Student: The target is a nonstructural protein from Microvirus sp.: MQLVALSVFDLKGEFFFPPFFARNEQEGRRSFMNLCRDKSTNIGLNPDDFNLLSIGSFDDSTGLFSPNANGVALFLCNGSSAITP

The starting binder is a nanobody: QVQLVESGGGLVQAGGSLRLSCVVSGSVSRLNIMGWYRQAPGKQRELVAAIYWRGDTKYVDSVKGRFTISKDNAKKTVYLQMNSLKPEDTADYFCNLFEFNPKGEEVWGQGTQVTVSS

The two are predicted to dock like this:
Amino acid sequence: MQLVALSVFDLKGEFFFPPFFARNEQEGRRSFMNLCRDKSTNIGLNPDDFNLLSIGSFDDSTGLFSPNANGVALFLCNGSSAITP
Amino acid sequence: QVQLVESGGGLVQAGGSLRLSCVVSGSVSRLNIMGWYRQAPGKQRELVAAIYWRGDTKYVDSVKGRFTISKDNAKKTVYLQMNSLKPEDTADYFCNLFEFNPKGEEVWGQGTQVTVSS
């Protein structure tokens, strides 16, 4: 199964968080949005300082990682998208 | 409002060199990745080289040691120095800018053709 590899980019700290994996992009977005709503986390305190990015895929049957087709990270959303009323 | 304009493409003999330029206009976040991509007829666009806001670089394996990406912040220009050119380097070359801002903005240039004859 190909898992989506994701990372959170800290716009203020200028670094990528360690990656996490999801079954698909929407699952990854949902997990990120939950972090953005959790005020006990640094992300939840200032969600607009953080972007969710796709950084590749991981095949859990072979253990192989593949970078994105464009060779770099892909923007998915900013943490402010979780604050929509 | 950000625009990218490439130049420096052309026809060159195998073993020759070209220098591509990409001029950035408009207001751009310091936190960005600039890159060169290429697309040969009938093929998908592929990354050739990228330069990150801190100066780190990345290259596709087929161009390592032959191509060099660099930038001049005062001129708002990114360069691709292409040495030891091969016929398989023939493609349209596109400049790309990806900004790390809350909108995740990405901009493409119009492209410049590089043709390497044997």

How does it sit on the target?

Tutor: Every structure and binding outcome here is a computational estimate, and none has been measured. Numbering is sequential along each chain. The binder's CDR loops gather around target F9, E14 and F16. Binder R30 and R54 form salt bridges with that glutamate, while W53 and F100 supply aromatic packing. Binder N101 and P102 reach target N51, L11 and N78. Binder Y37, L47, K58 and F98 meet the target stretch from N70 to F75.

Student: Does binding get worse or better with K58L?

Tutor: Far better, by prediction, so this mutant becomes the parent for further changes. The CDR2 lysine hydrogen-bonds to the backbone of target G71, whereas leucine rests against target V72. Binder L47 shifts to that valine too, and binder F98 gains target A73, although binder Y37 loses a hydrogen bond. Covering this nonpolar patch seems worth more than the polar contacts it replaces.

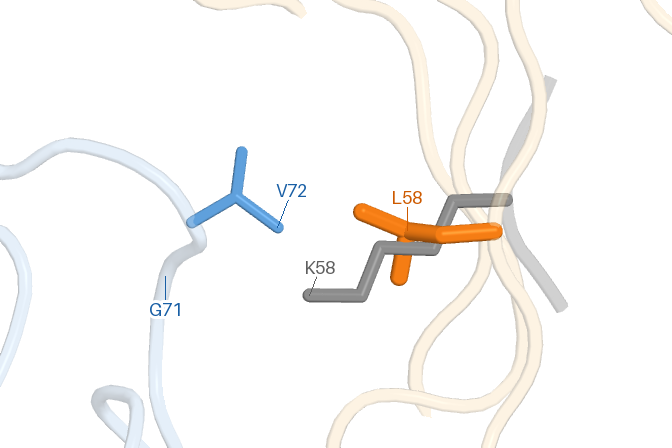
K58L beside target G71 and V72, with the old side chain gray, the new one orange and target residues blue. In every panel, a dashed line is a polar contact in that particular model; only those that persist from model to model count as bonds in the text.

Student: Tell me what F98R does to affinity.

Tutor: It lowers predicted affinity, so the parent stays. In CDR3, phenylalanine lies against target A73 and F75, while arginine meets L74 instead. Binder Y37, L47 and W53 also lose contacts, suggesting that the disturbance spreads across the interface.

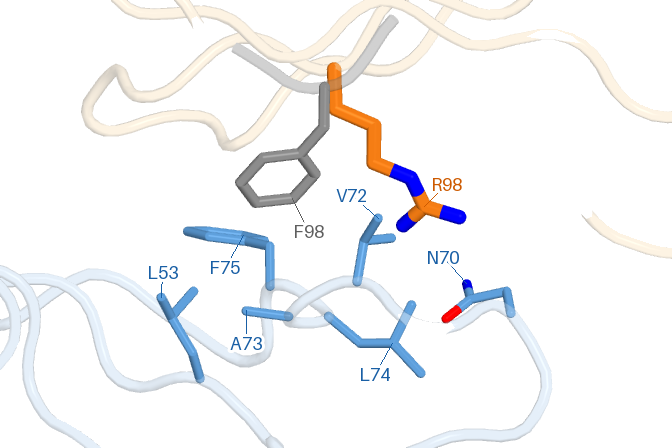
F98R among target L53, N70, V72, A73, L74 and F75.

Student: Is the G104P version a better binder than the parent?

Tutor: No, it is predicted to be far poorer. This CDR3 glycine only grazes target F75, yet with proline the binder has no reliable placement. Proline restricts the backbone, so it may forbid a shape the loop needs.

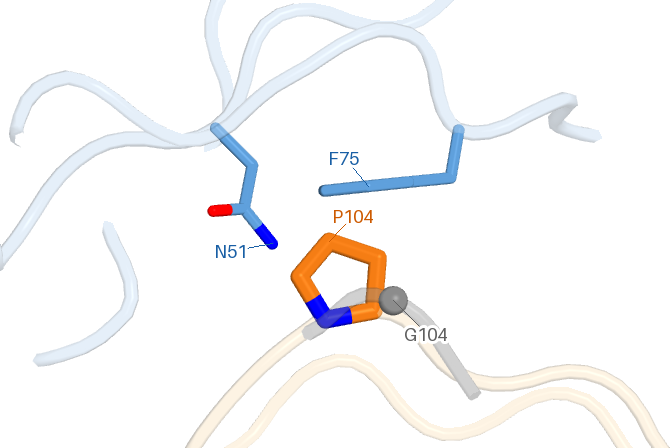
G104P laid onto the parent's pose, near target N51 and F75.

Student: Would L31W make the binder hold on more firmly?

Tutor: No, far less firmly in the model. The CDR1 leucine sits against target E14, and the mutant cannot be positioned with confidence. Tryptophan may be too bulky for that space.

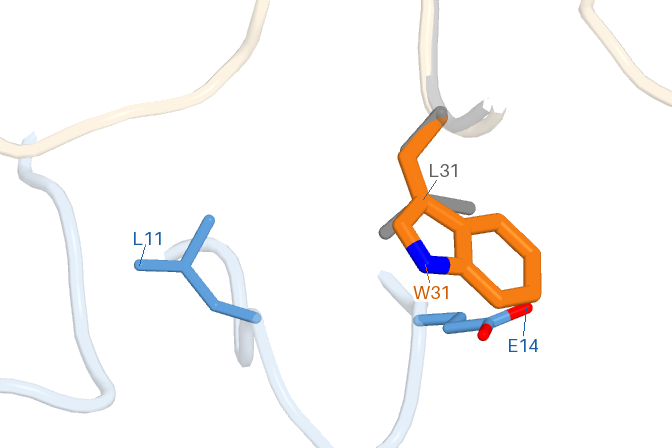
L31W superimposed on the parent's pose, near target L11 and E14.

Student: Is binding worse or better with F100W and P102D together?

Tutor: Far worse, the prediction says. In the parent's CDR3, F100 contacts target F9 and F16, and P102 contacts target L11 and N78. The mutant's placement is uncertain. A larger ring could crowd the aromatic patch, or a charge could sit badly beside the target leucine, but neither change is isolated.

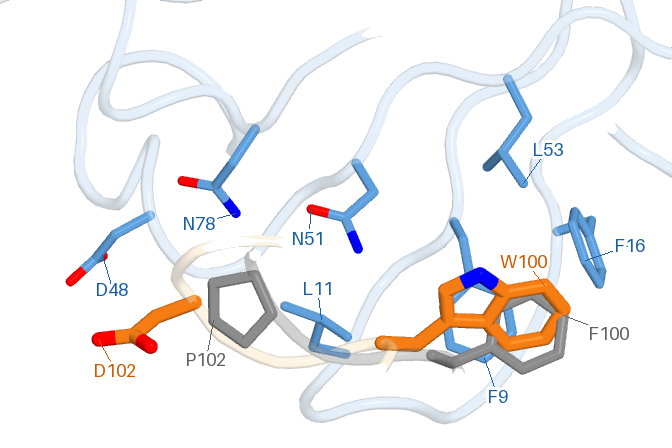
F100W and P102D with target F9, L11, F16 and N78.

Student: What do R30W and G104S do to affinity?

Tutor: They sharply lower the computed affinity, and no dependable arrangement emerges. Tryptophan cannot replace the CDR1 arginine's salt bridge to target E14, and serine may constrain CDR3 near target F75. Either could contribute.

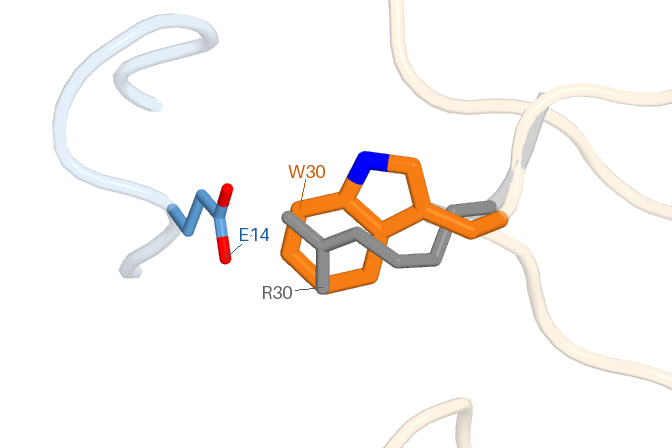
R30W laid onto the parent's pose beside target E14.

Student: Does E99L with F100L make a better binder than the parent?

Tutor: Yes, a better one by prediction, and both CDR3 changes carry forward. Binder position 99 has no lasting target contact before or after. At 100, the smaller leucine keeps target F9 but gives up F16, which binder W53 now reaches. The aromatic patch thus stays covered, though the gain could come from either change.

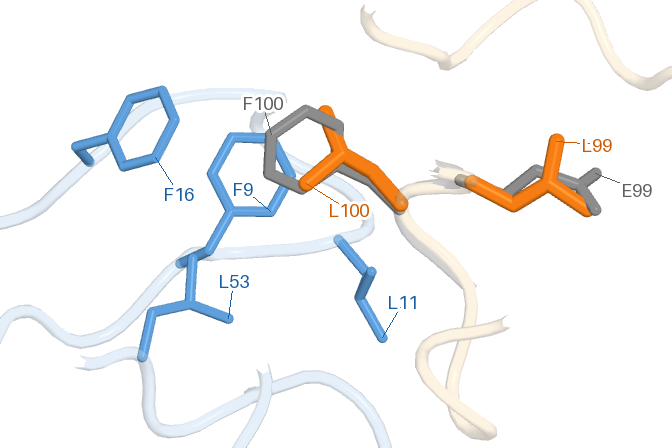
E99L and F100L with target F9, L11, F16 and L53.

Student: Would the binder grip more firmly with R30S?

Tutor: No, about as firmly as before in the model, so the parent stays. The salt bridge to target E14 disappears, and serine makes no lasting contact in its place. That bridge appears dispensable, perhaps because binder R54 also pairs with the glutamate.

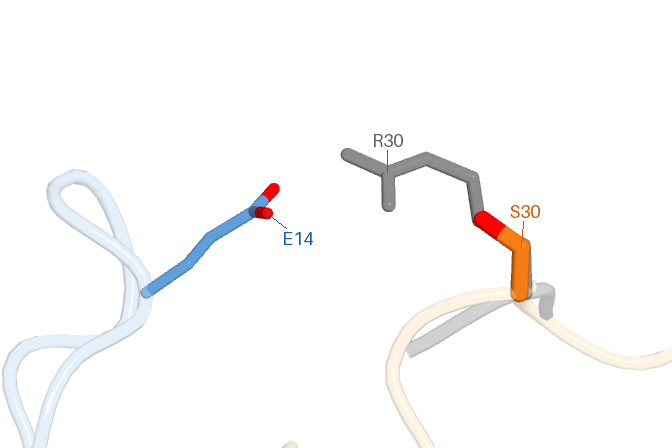
R30S beside target E14.

Student: Does D56A make binding worse or better?

Tutor: Most likely neither, going by the prediction, and it is not kept. Neither aspartate nor alanine at this CDR2 position consistently touches the target. Binder Y37 loses its contact with target N70 at no apparent cost.

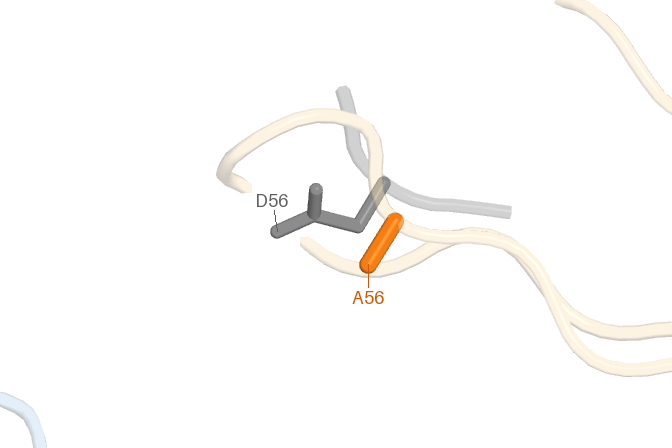
D56A, with no target residue close enough to draw.

Student: What happens to affinity with N101K and K103I?

Tutor: Predicted affinity falls steeply. In the parent's CDR3, N101 makes a backbone hydrogen bond with target N51, and K103 just brushes target F75. The mutant has no trustworthy pose. The changes may reshape the loop, but the contacts do not settle the cause.

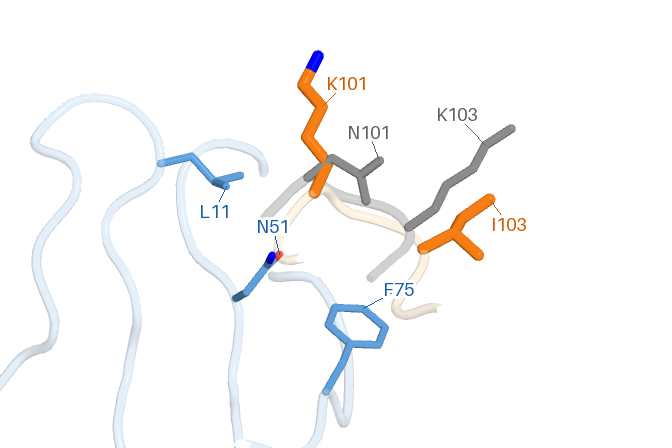
N101K and K103I with target L11, N51 and F75.

Student: Is the mutant with Y52G and P102M better than the parent?

Tutor: No, it is expected to bind far more poorly, and its position is unresolved. Glycine removes the CDR2 ring lying against target F16 and V72. Methionine replaces the rigid proline beside target L11 and N78. Lost packing and looser loops are both plausible costs.

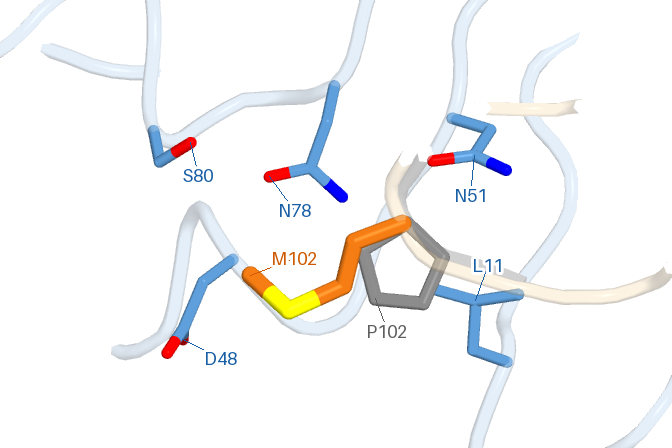
P102M laid onto the parent's pose, near target L11, D48, N51, N78 and S80.

Student: Would N101T with P102F give a firmer hold?

Tutor: No, the modelled hold is far weaker. Threonine preserves the backbone hydrogen bond to target N51, while phenylalanine keeps target N78 but loses L11. That lost nonpolar contact may matter, although an effect of threonine cannot be excluded.

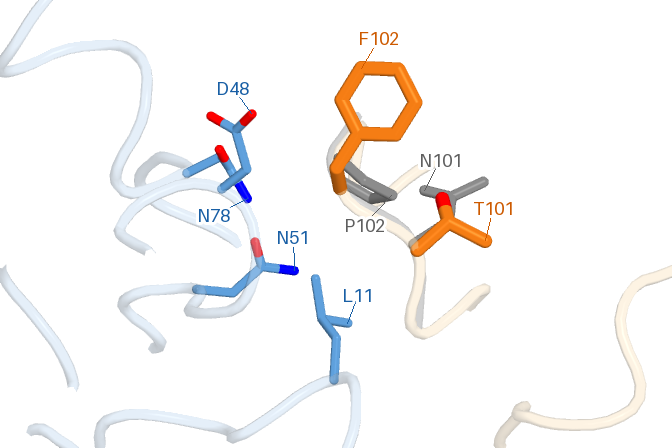
N101T and P102F with target L11, D48, N51 and N78.

Student: Does binding get worse or better when D56A and F98R come together?

Tutor: Better, by prediction, and this becomes the parent. Where phenylalanine touches target A73 and F75, arginine lies along A73 and L74 and hydrogen-bonds to the backbone of V72. Its long stem suits nonpolar neighbours, and its tip suits a backbone oxygen. Binder I33 gains target V72 as binder L47 and Y52 release it.

Alone, D56A is neutral, and F98R is unfavorable in an earlier parent. Removing a negative charge may help arginine settle, but the intervening E99L and F100L changes could also matter.

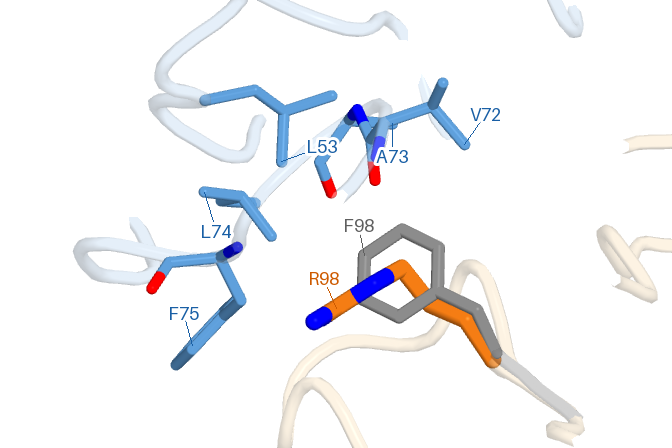
F98R with target L53, V72, A73, L74 and F75.

Student: Tell me what L31I and A50I do to affinity.

Tutor: They greatly lower it in the prediction. Isoleucine at binder 31 keeps leucine's contacts with target F9 and E14. In CDR2, A50 scarcely reaches target V72, whereas isoleucine presses on G71 and V72. Binder Y37 gains a hydrogen bond to target N70, but binder L47 loses its backbone bond to target A69, and binder I33 loses target V72. The added bulk may displace this target loop, though neither change is tested alone.

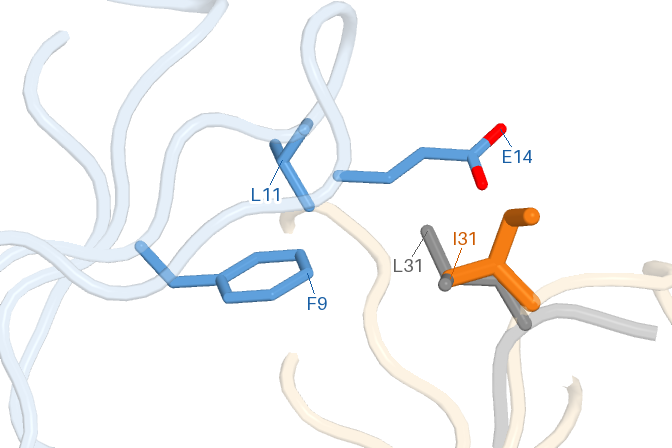
L31I with target F9, L11 and E14.

Student: Do W53I and G104Y make a better binder?

Tutor: No, a far poorer one computationally, with no clear docking position. The CDR2 tryptophan spans target F9, E14 and F16, an area isoleucine is unlikely to cover. Tyrosine also adds a large ring where glycine skims target F75, so the cause remains ambiguous.

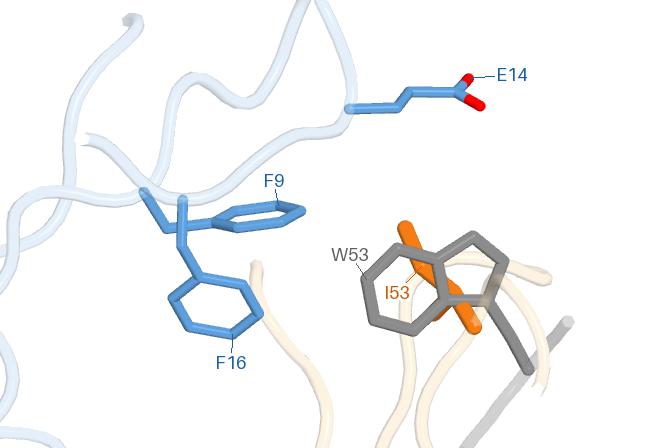
W53I with target F9, E14 and F16.

Student: Would the binder hold more firmly with L31V and I33F?

Tutor: No, it is predicted to hold far less firmly. In the parent's CDR1, L31 meets target F9 and E14, and I33 meets target V72. Valine might fall short while phenylalanine crowds its neighbour, but the mutant's pose is too uncertain to tell.

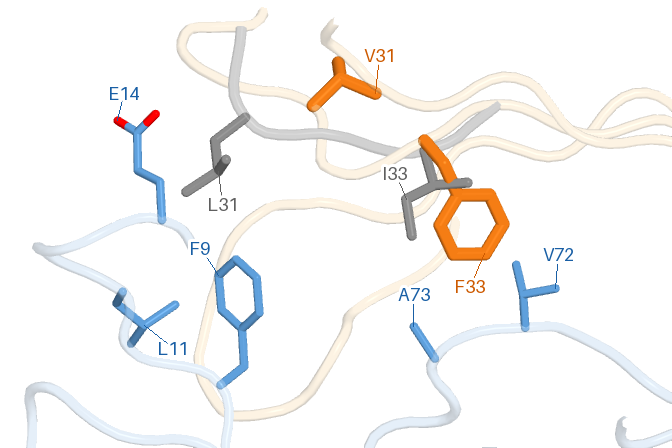
L31V and I33F laid onto the parent's pose, near target F9, E14 and V72.

Student: Is binding worse or better with R54K and P102F?

Tutor: Worse, according to the model. The CDR2 arginine forms a salt bridge with target E14, which lysine hardly reaches despite having the same charge. Phenylalanine trades proline's contact with target L11 for D48, N78 and S80. The new contacts apparently fail to repay the losses.

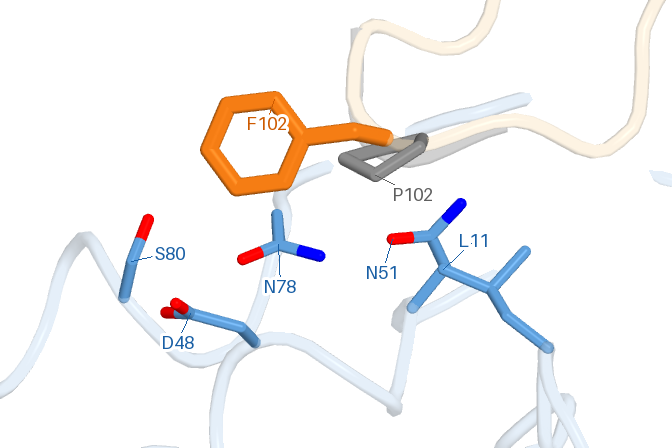
P102F with target L11, D48, N51, N78 and S80.

Student: How do W53R and R98K affect affinity?

Tutor: They reduce expected affinity a great deal. Arginine at binder 53 gains a salt bridge to target E14 but abandons tryptophan's packing with F9 and F16. Lysine at binder 98 touches target V72 and A73, without the backbone hydrogen bond or the L74 contact. Binder L31 and I33 lose their packing too. An extra charge pair seems a poor exchange for all that.

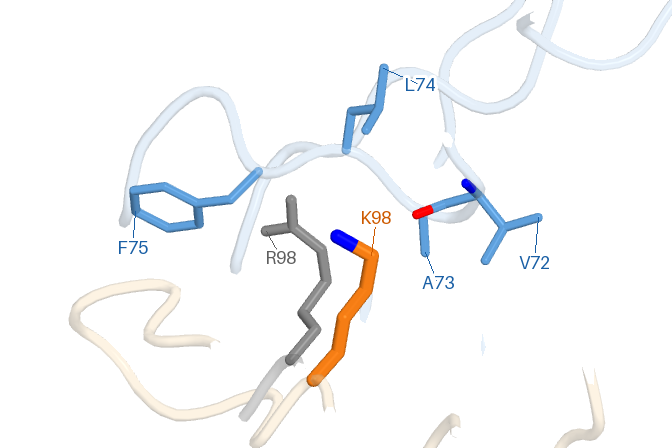
R98K with target V72, A73, L74 and F75.

Student: Is G104P an improvement on the current parent?

Tutor: No, its predicted binding is again far poorer. Glycine makes only glancing contact with target F75, and the proline mutant cannot be placed reliably. The same result in different parents supports a need for glycine's backbone freedom or small size.

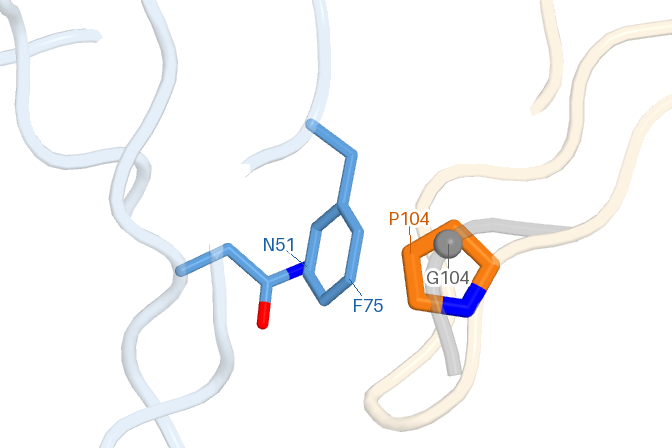
G104P near target N51 and F75.

Student: Which design comes out best overall?

Tutor: The one carrying D56A, K58L, F98R, E99L and F100L. It is predicted to bind far better than the start, with a confidently modelled interface: QVQLVESGGGLVQAGGSLRLSCVVSGSVSRLNIMGWYRQAPGKQRELVAAIYWRGATLYVDSVKGRFTISKDNAKKTVYLQMNSLKPEDTADYFCNLRLLNPKGEEVWGQGTQVTVSS

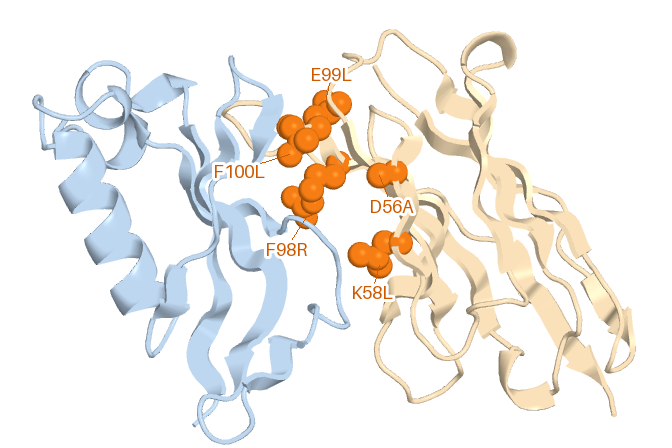
The final complex, with the target pale blue, the binder pale orange and side chains that differ from the start as orange spheres.

Student: What does this target want from a binder?

Tutor: The predictions favor nonpolar cover of two patches. Around target V72, that means leucine at binder 58, the clearest single gain, supported by binder I33, Y37 and the backbone of L47. Arginine at binder 98 adds a hydrogen bond there, but is favored only in combination. Around target F9 and F16, the preferred binder has broad rings at Y52 and W53 and leucines at 31 and 100. Binder R54 pairs with target E14, while binder R30 appears optional.

In CDR3, the predictions favor keeping N101 beside target N51, P102 against target L11, and glycine at 104. They disfavor proline at binder 104 and tryptophan at 31. More tentatively, since the changes come in pairs, they argue against adding bulk at binder 33 or 50, replacing P102, or removing the CDR2 rings.